Researcher: The target is the bacterial ribosomal silencing factor RsfS: MDEGALLHAAIDLIAEKKGQRTVVIDLREVSIPTGYFVITAADNPAHVKAIVSNLMEKFPQKALHREGVSERRWVVLDYGEIVIHVFLSETRDFYDIESLWADRIVEMEAPTS

The starting antibody Fv is: VH: QVQLQESGPGLVAPSQSLSITCTVSGFSLSESDINWVRQPPGKGLEWLGMIMTNGIVAYNSALKSRLSISKDNSKSQVFLKMNSLHTDDTARYYCARSVEYGLGYWGQGTTLTVSS VL: DIVLTQSPASLSASVGETVTITCRASGNIDGRLAWYQQKQGKSPQLLVYSDFKLADGVPSRFSGSGSGTQYSLKINSLQPEDFGSYYCQHVKKLPLTFGGGTKLEIK

Folding the sequences together gives this model.
Amino acid sequence: MDEGALLHAAIDLIAEKKGQRTVVIDLREVSIPTGYFVITAADNPAHVKAIVSNLMEKFPQKALHREGVSERRWVVLDYGEIVIHVFLSETRDFYDIESLWADRIVEMEAPTS
Amino acid sequence: QVQLQESGPGLVAPSQSLSITCTVSGFSLSESDINWVRQPPGKGLEWLGMIMTNGIVAYNSALKSRLSISKDNSKSQVFLKMNSLHTDDTARYYCARSVEYGLGYWGQGTTLTVSS
Amino acid sequence: DIVLTQSPASLSASVGETVTITCRASGNIDGRLAWYQQKQGKSPQLLVYSDFKLADGVPSRFSGSGSGTQYSLKINSLQPEDFGSYYCQHVKKLPLTFGGGTKLEIK
Repeated sequence: MDEGALLHAAIDLIAEKKGQRTVVIDLREVSIPTGYFVITAADNPAHVKAIVSNLMEKFPQKALHREGVSERRWVVLDYGEIVIHVFLSETRDFYDIESLWADRIVEMEAPTS
Repeated sequence: QVQLQESGPGLVAPSQSLSITCTVSGFSLSESDINWVRQPPGKGLEWLGMIMTNGIVAYNSALKSRLSISKDNSKSQVFLKMNSLHTDDTARYYCARSVEYGLGYWGQGTTLTVSS
Repeated sequence: DIVLTQSPASLSASVGETVTITCRASGNIDGRLAWYQQKQGKSPQLLVYSDFKLADGVPSRFSGSGSGTQYSLKINSLQPEDFGSYYCQHVKKLPLTFGGGTKLEIK
């Protein structure tokens, strides 16, 4: 499945559970060994769980690694070419990881070519 | 019981590189962020950076061009590397475990002297 | 980056006195501040973390307070074991920064 289709699938599944402030970071030209980050936020741990459970059930690929699922503060779902970050809103504000690559944030309102 | 212990070279010449290892026990590196902090003799604390549970690193803005932080979860080790050393880099270097965003557990620190 | 200005740089007080150390942030940190005590020759130890919670084992004579950009650490009924250096650190967002420190000496 092409990466654009996987990115849209991730965005749609996050939106189904009302993930907030969702951004995509294009990391293909960086030394990190993944193609993209997808970053979203939730208001509380139950909201984190709802987003994460929807991704784990419906995303077309199985995660290679998962971190933080039990704590529900910062969940990482590593699919290889795409790594999905689901944060509590305050935790996202603290780490501010998208600012590390602010110039690489991708606009994803329409399918990419 | 949570413990952190730093080990490093002690004395290094200017322009060379520093490598310090933080060995942890009593917790997994997959569970906690590890910070590096230094303290020059008789001076205050300076945060150097943090390696997060998933391996992402944030650095002190002024030093980031010279710093590299990495870890090996299977060995329970965190590594600090710093290039192009100056005498101003003489300090005691600490690793510290985050607890609720504060630095709750600290190693004893290891002293680095940068001198010709 | 958020810069912390800590005052005073040094302070002398007698056992039994109440002392206050201040920490001012260059931007709003919403109570996301930690305080550390460092005794001579030892590693720093966490005293207070976000929302003015005391770390485990810290006596209730220590308290943090403040809001916005202005914060304080108060030590009531100063004890001989309280002398040393004190540092604030914001924990609002990365990168983290420390205040310059306050050396507390017992008269």

Where do they meet?

Modeller: Around helical F94, Y95 and I97, loop residue D96, and strand residues F37 and W74. Those unprefixed residues are the target's; H: and L: mark the antibody's heavy and light chains, each numbered sequentially. All structures and binding effects here are model predictions, not experimental findings.

Researcher: Choose one label for H:N54V with L:K92L: beneficial, detrimental or neutral.

Modeller: Beneficial, as predicted, so the pair becomes the incumbent. In CDR-H2, valine keeps asparagine's contact with W74, and a nonpolar group plausibly suits that ring better. In CDR-L3, lysine grazes D93 and F94, leucine only F94. Neither substitution can be credited alone.

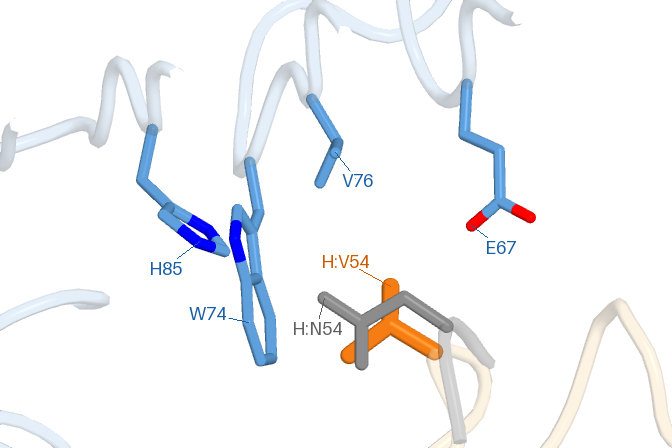
H:N54V near E67, W74, V76 and H85, with the old side chain gray, the new one orange and target residues blue. Each close-up shows one of several predicted models, with close polar atoms joined by dashes; the description keeps to bonds found in a majority of the models.

Researcher: If I introduce H:I56Y, does binding go down?

Modeller: Yes, predicted binding drops. Tyrosine keeps this CDR-H2 isoleucine's contacts with F37, W74 and I97 and adds H85. The extra contact doesn't explain the loss; perhaps the larger ring fits this hydrophobic patch less comfortably.

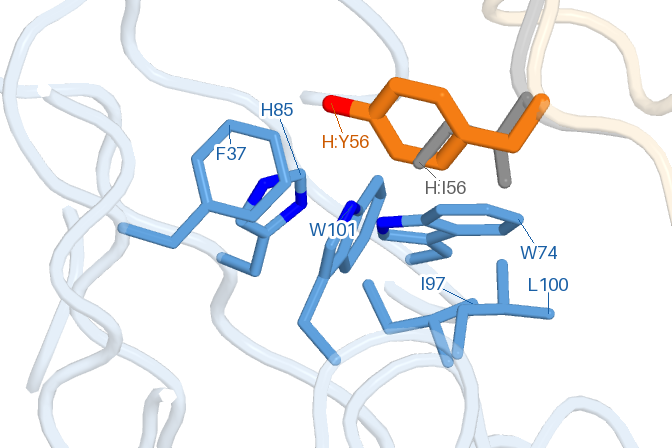
H:I56Y with F37, W74, H85 and I97.

Researcher: Claim: the H:A58K variant and the incumbent bind about equally. True or false?

Modeller: False; the variant is predicted to bind better and takes over. Alanine makes no lasting contact from this CDR-H2 position. Lysine forms a salt bridge with D96, hydrogen-bonds to S99 and the backbone of Y95 and D96, and lies against L100. Its reach and charge seem well matched to this polar spot. L:K93 also regains its starting salt bridge to D96.

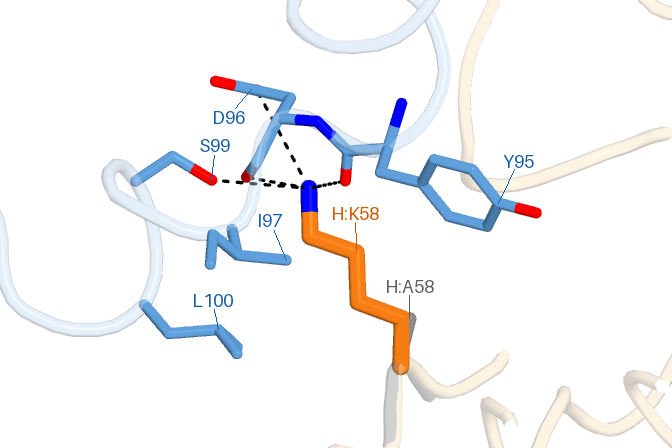
H:A58K with Y95, D96, S99 and L100.

Researcher: Does H:V54I with L:V91A tend to improve or spoil binding?

Modeller: Neither, by prediction, so the incumbent stays. Isoleucine covers W74 and V76, just as valine does in the incumbent. At L:91 in CDR-L3, both side chains only brush F94.

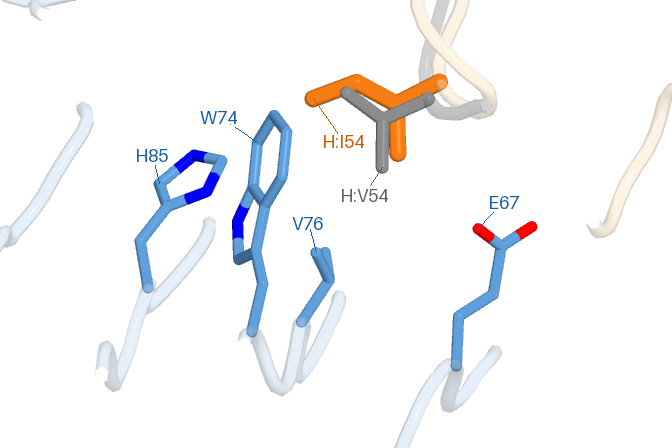
H:V54I with E67, W74, V76 and H85.

Researcher: Should H:V54H with H:K58L go into affinity maturation?

Modeller: No; predicted binding falls sharply. Histidine keeps W74 and V76 and adds a hydrogen bond to E67. Leucine retains only L100, giving up all of lysine's polar bonds. L:K93 also loses D96, and H:M50 loses F94. The dismantled network around D96 is the likelier cause, though histidine may contribute.

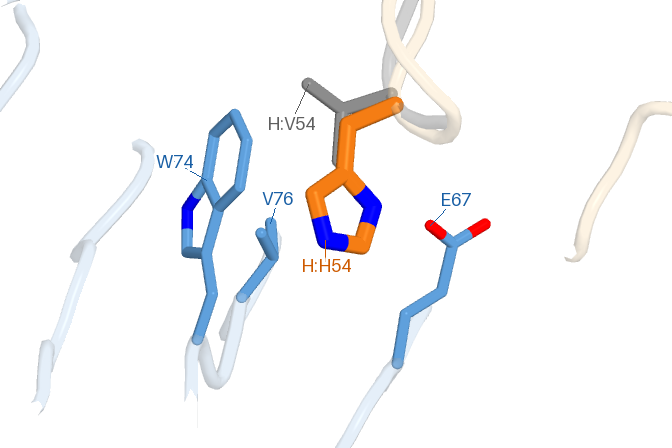
H:V54H with E67, W74 and V76.

Researcher: What does H:K58L with H:Y101L do?

Modeller: It greatly weakens predicted binding, leaving no reliable pose. In the incumbent, H:Y101 in CDR-H3 hydrogen-bonds to T91 and rests on F94 and Y95. Leucine can supply neither its hydroxyl nor the charge at H:58, so two anchors probably suffer together.

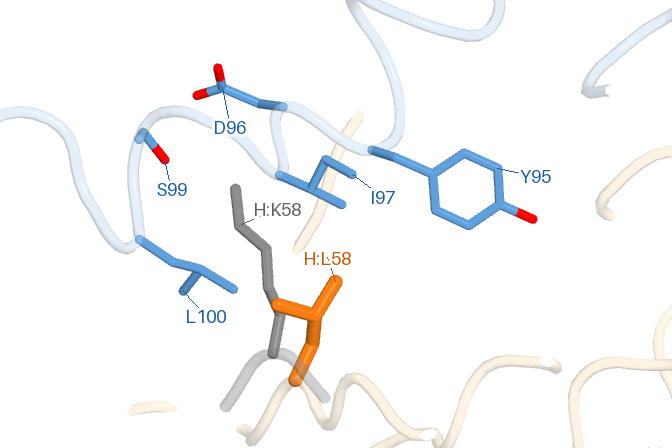
H:K58L with Y95, D96, S99 and L100.

Researcher: Beneficial, detrimental or neutral: L:D30Y?

Modeller: Neutral in the prediction, and not retained. Neither aspartate nor tyrosine at this CDR-L1 position keeps contact with the target, which probably explains the indifference.

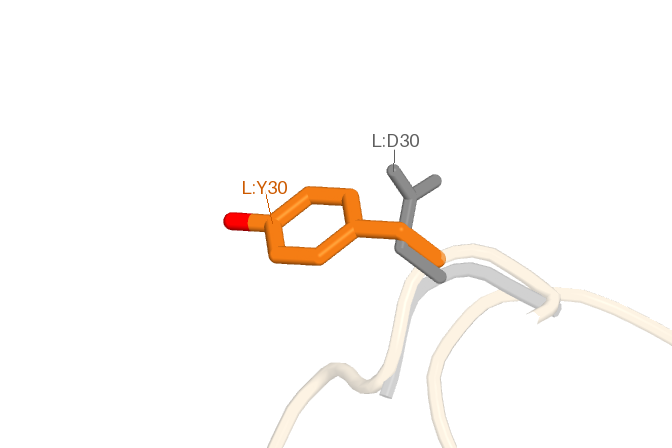
L:D30Y, with no target residue close enough to draw.

Researcher: If I introduce H:M52Y with H:I56L, does binding go down?

Modeller: Yes, predicted binding drops steeply, and the complex cannot be placed with confidence. In the incumbent, these CDR-H2 residues share a hydrophobic surface: methionine touches W74, Y95 and I97, and isoleucine F37, I97 and W101. A rigid ring and different branching may disturb that fit, but their effects can't be separated.

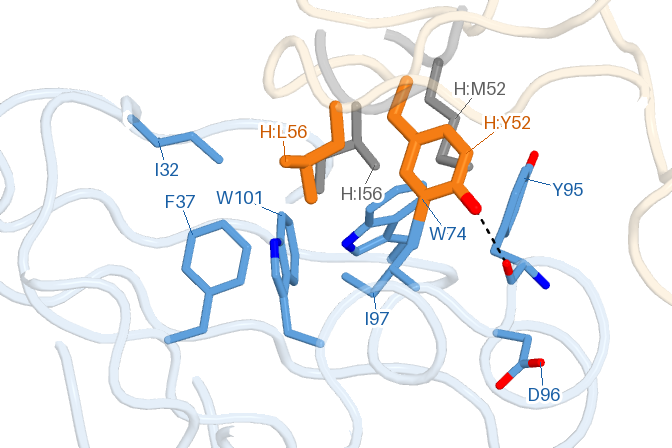
H:M52Y and H:I56L with F37, W74, Y95, I97 and W101.

Researcher: True or false: H:V54T with H:L103D binds about as well as the incumbent.

Modeller: False; it is predicted to bind far worse, without a dependable pose. Threonine brings a hydroxyl where valine meets W74 and V76. H:L103 has no persistent target contact, so any harm from aspartate may be indirect, perhaps through the shape of CDR-H3. Either could be responsible.

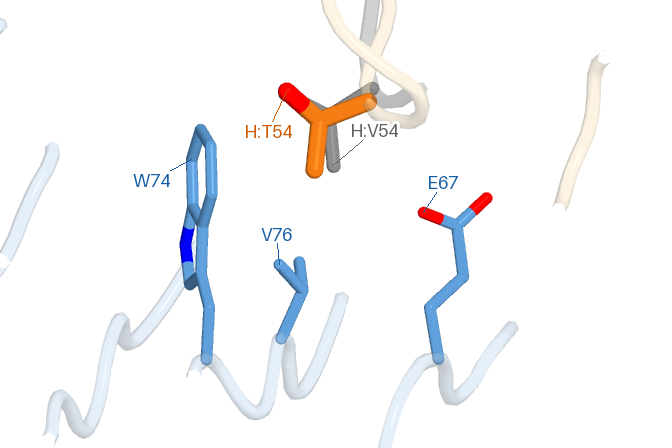
H:V54T, laid onto the earlier design's pose, with E67, W74 and V76.

Researcher: Does H:E100Y tend to improve or spoil binding?

Modeller: It is expected to do neither, and the incumbent stands. This CDR-H3 glutamate only skims R73, and tyrosine finds no stable partner. Neighbouring H:Y101 loses its contact with Y95, apparently at little cost.

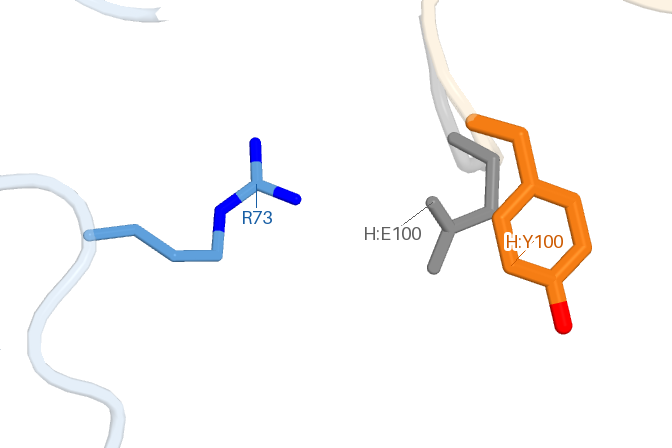
H:E100Y with R73.

Researcher: Should H:T53D with H:Y101N go into affinity maturation?

Modeller: No; it badly undermines predicted binding, and no trustworthy pose emerges. H:T53 in CDR-H2 lies at the edge of E67, which could repel an aspartate. Asparagine is probably too short to replace tyrosine against T91, F94 and Y95. The blame could lie with either.

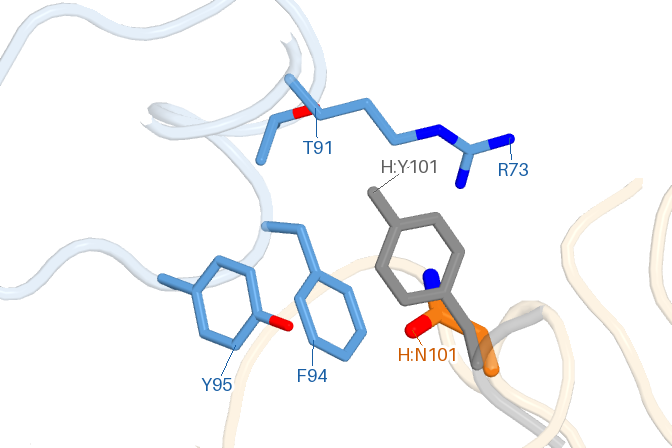
H:Y101N, laid onto the earlier design's pose, with R73, T91, F94 and Y95.

Researcher: What does H:V54I with L:L94S do?

Modeller: It weakens predicted binding. L:L94 in CDR-L3 nestles against F94 and Y95 and makes a backbone-to-backbone hydrogen bond with F94. Serine hardly reaches F94, and that bond disappears. Isoleucine keeps W74 but not V76, while H:M50 picks up Y95. Since H:V54I was tolerated in another pairing, serine is the stronger suspect.

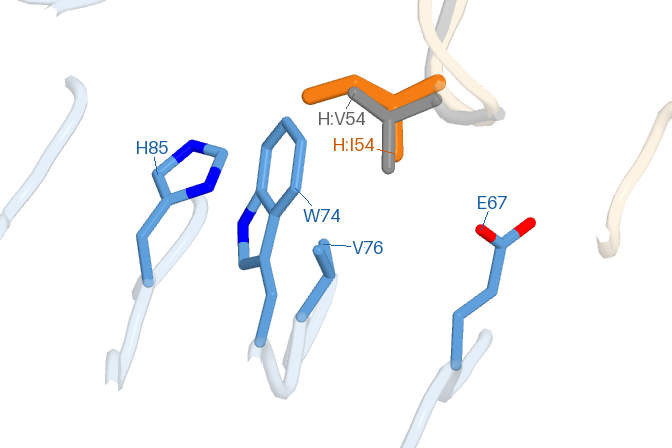
H:V54I with E67, W74, V76 and H85.

Researcher: Choose a label for H:D33F with L:K93R: beneficial, detrimental or neutral.

Modeller: Detrimental, according to the model. In CDR-H1, phenylalanine touches Y95 and adds W74, but forfeits aspartate's hydrogen bond to Y95. In CDR-L3, arginine stays beside D96 without lysine's salt bridge, despite having the same charge. H:M50 shifts from F94 to Y95. The added packing seems not to repay the lost polar bonds.

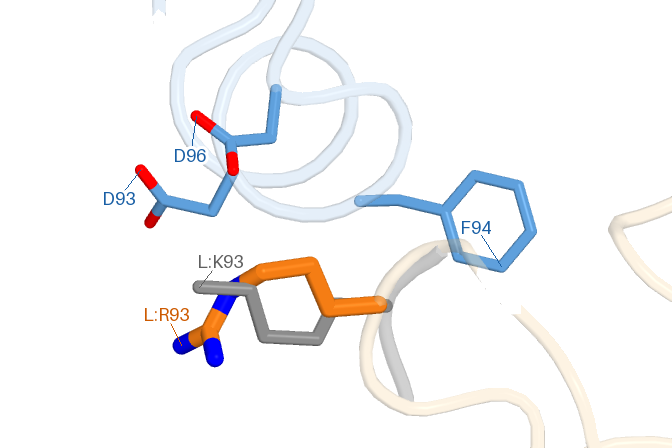
L:K93R with D93, F94 and D96.

Researcher: If I introduce H:M52L with H:K58H, does binding go down?

Modeller: Yes, predicted binding falls a long way. Leucine keeps W74 and Y95 but misses I97. Histidine retains L100 and the bond to Y95's backbone, but loses those to D96 and S99, plausibly because it is shorter and mostly uncharged. H:M50 also leaves F94. Both substitutions may matter.

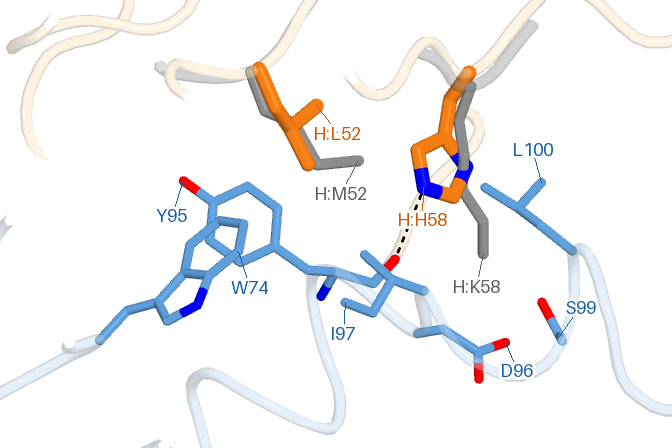
H:M52L and H:K58H with W74, Y95, D96, I97, S99 and L100.

Researcher: Claim: H:D33I with L:L94F binds about as well as the incumbent. True or false?

Modeller: False; it is predicted to bind much worse. Isoleucine touches Y95 without aspartate's hydrogen bond. Phenylalanine still meets F94 and Y95, but leucine's backbone bond is gone. H:K58 loses its bonds to D96 and H:M50 its contact with F94, while H:V54 gains F37 and H85. That suggests the whole interface shifts, though neither substitution is isolated.

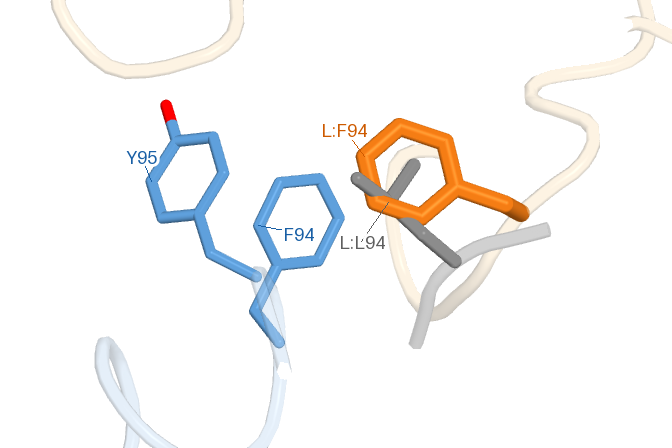
L:L94F with F94 and Y95.

Researcher: Which design is best overall?

Modeller: The one carrying H:N54V, L:K92L and H:A58K. It has a confidently modelled interface and is predicted to bind far better than the start: VH: QVQLQESGPGLVAPSQSLSITCTVSGFSLSESDINWVRQPPGKGLEWLGMIMTVGIVKYNSALKSRLSISKDNSKSQVFLKMNSLHTDDTARYYCARSVEYGLGYWGQGTTLTVSS VL: DIVLTQSPASLSASVGETVTITCRASGNIDGRLAWYQQKQGKSPQLLVYSDFKLADGVPSRFSGSGSGTQYSLKINSLQPEDFGSYYCQHVLKLPLTFGGGTKLEIK

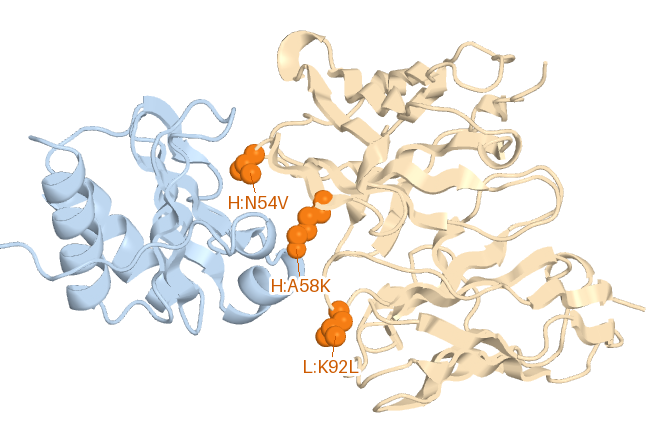
The final complex, with the target pale blue, the binder pale orange and side chains that differ from the start as orange spheres.

Researcher: What does this target want from a binder?

Modeller: The predictions favor hydrophobic cover with well-placed polar bonds. For the surface spanning F37, W74, V76 and I97, they favor flexible methionine at H:52, a compact branched residue at H:54 and isoleucine at H:56. Around F94 and Y95, they favor H:M50, leucines at L:94 and L:96, and hydrogen bonds from H:D33 and H:Y101. D96 is best served by lysines at H:58 and L:93, with H:A58K the only substitution that helps in isolation.

They argue against tyrosine at H:56 and, less certainly because the evidence is paired, against replacing either lysine, removing those hydrogen bonds or resizing L:94. Tyrosines at the peripheral L:30 and H:100 offer no predicted gain.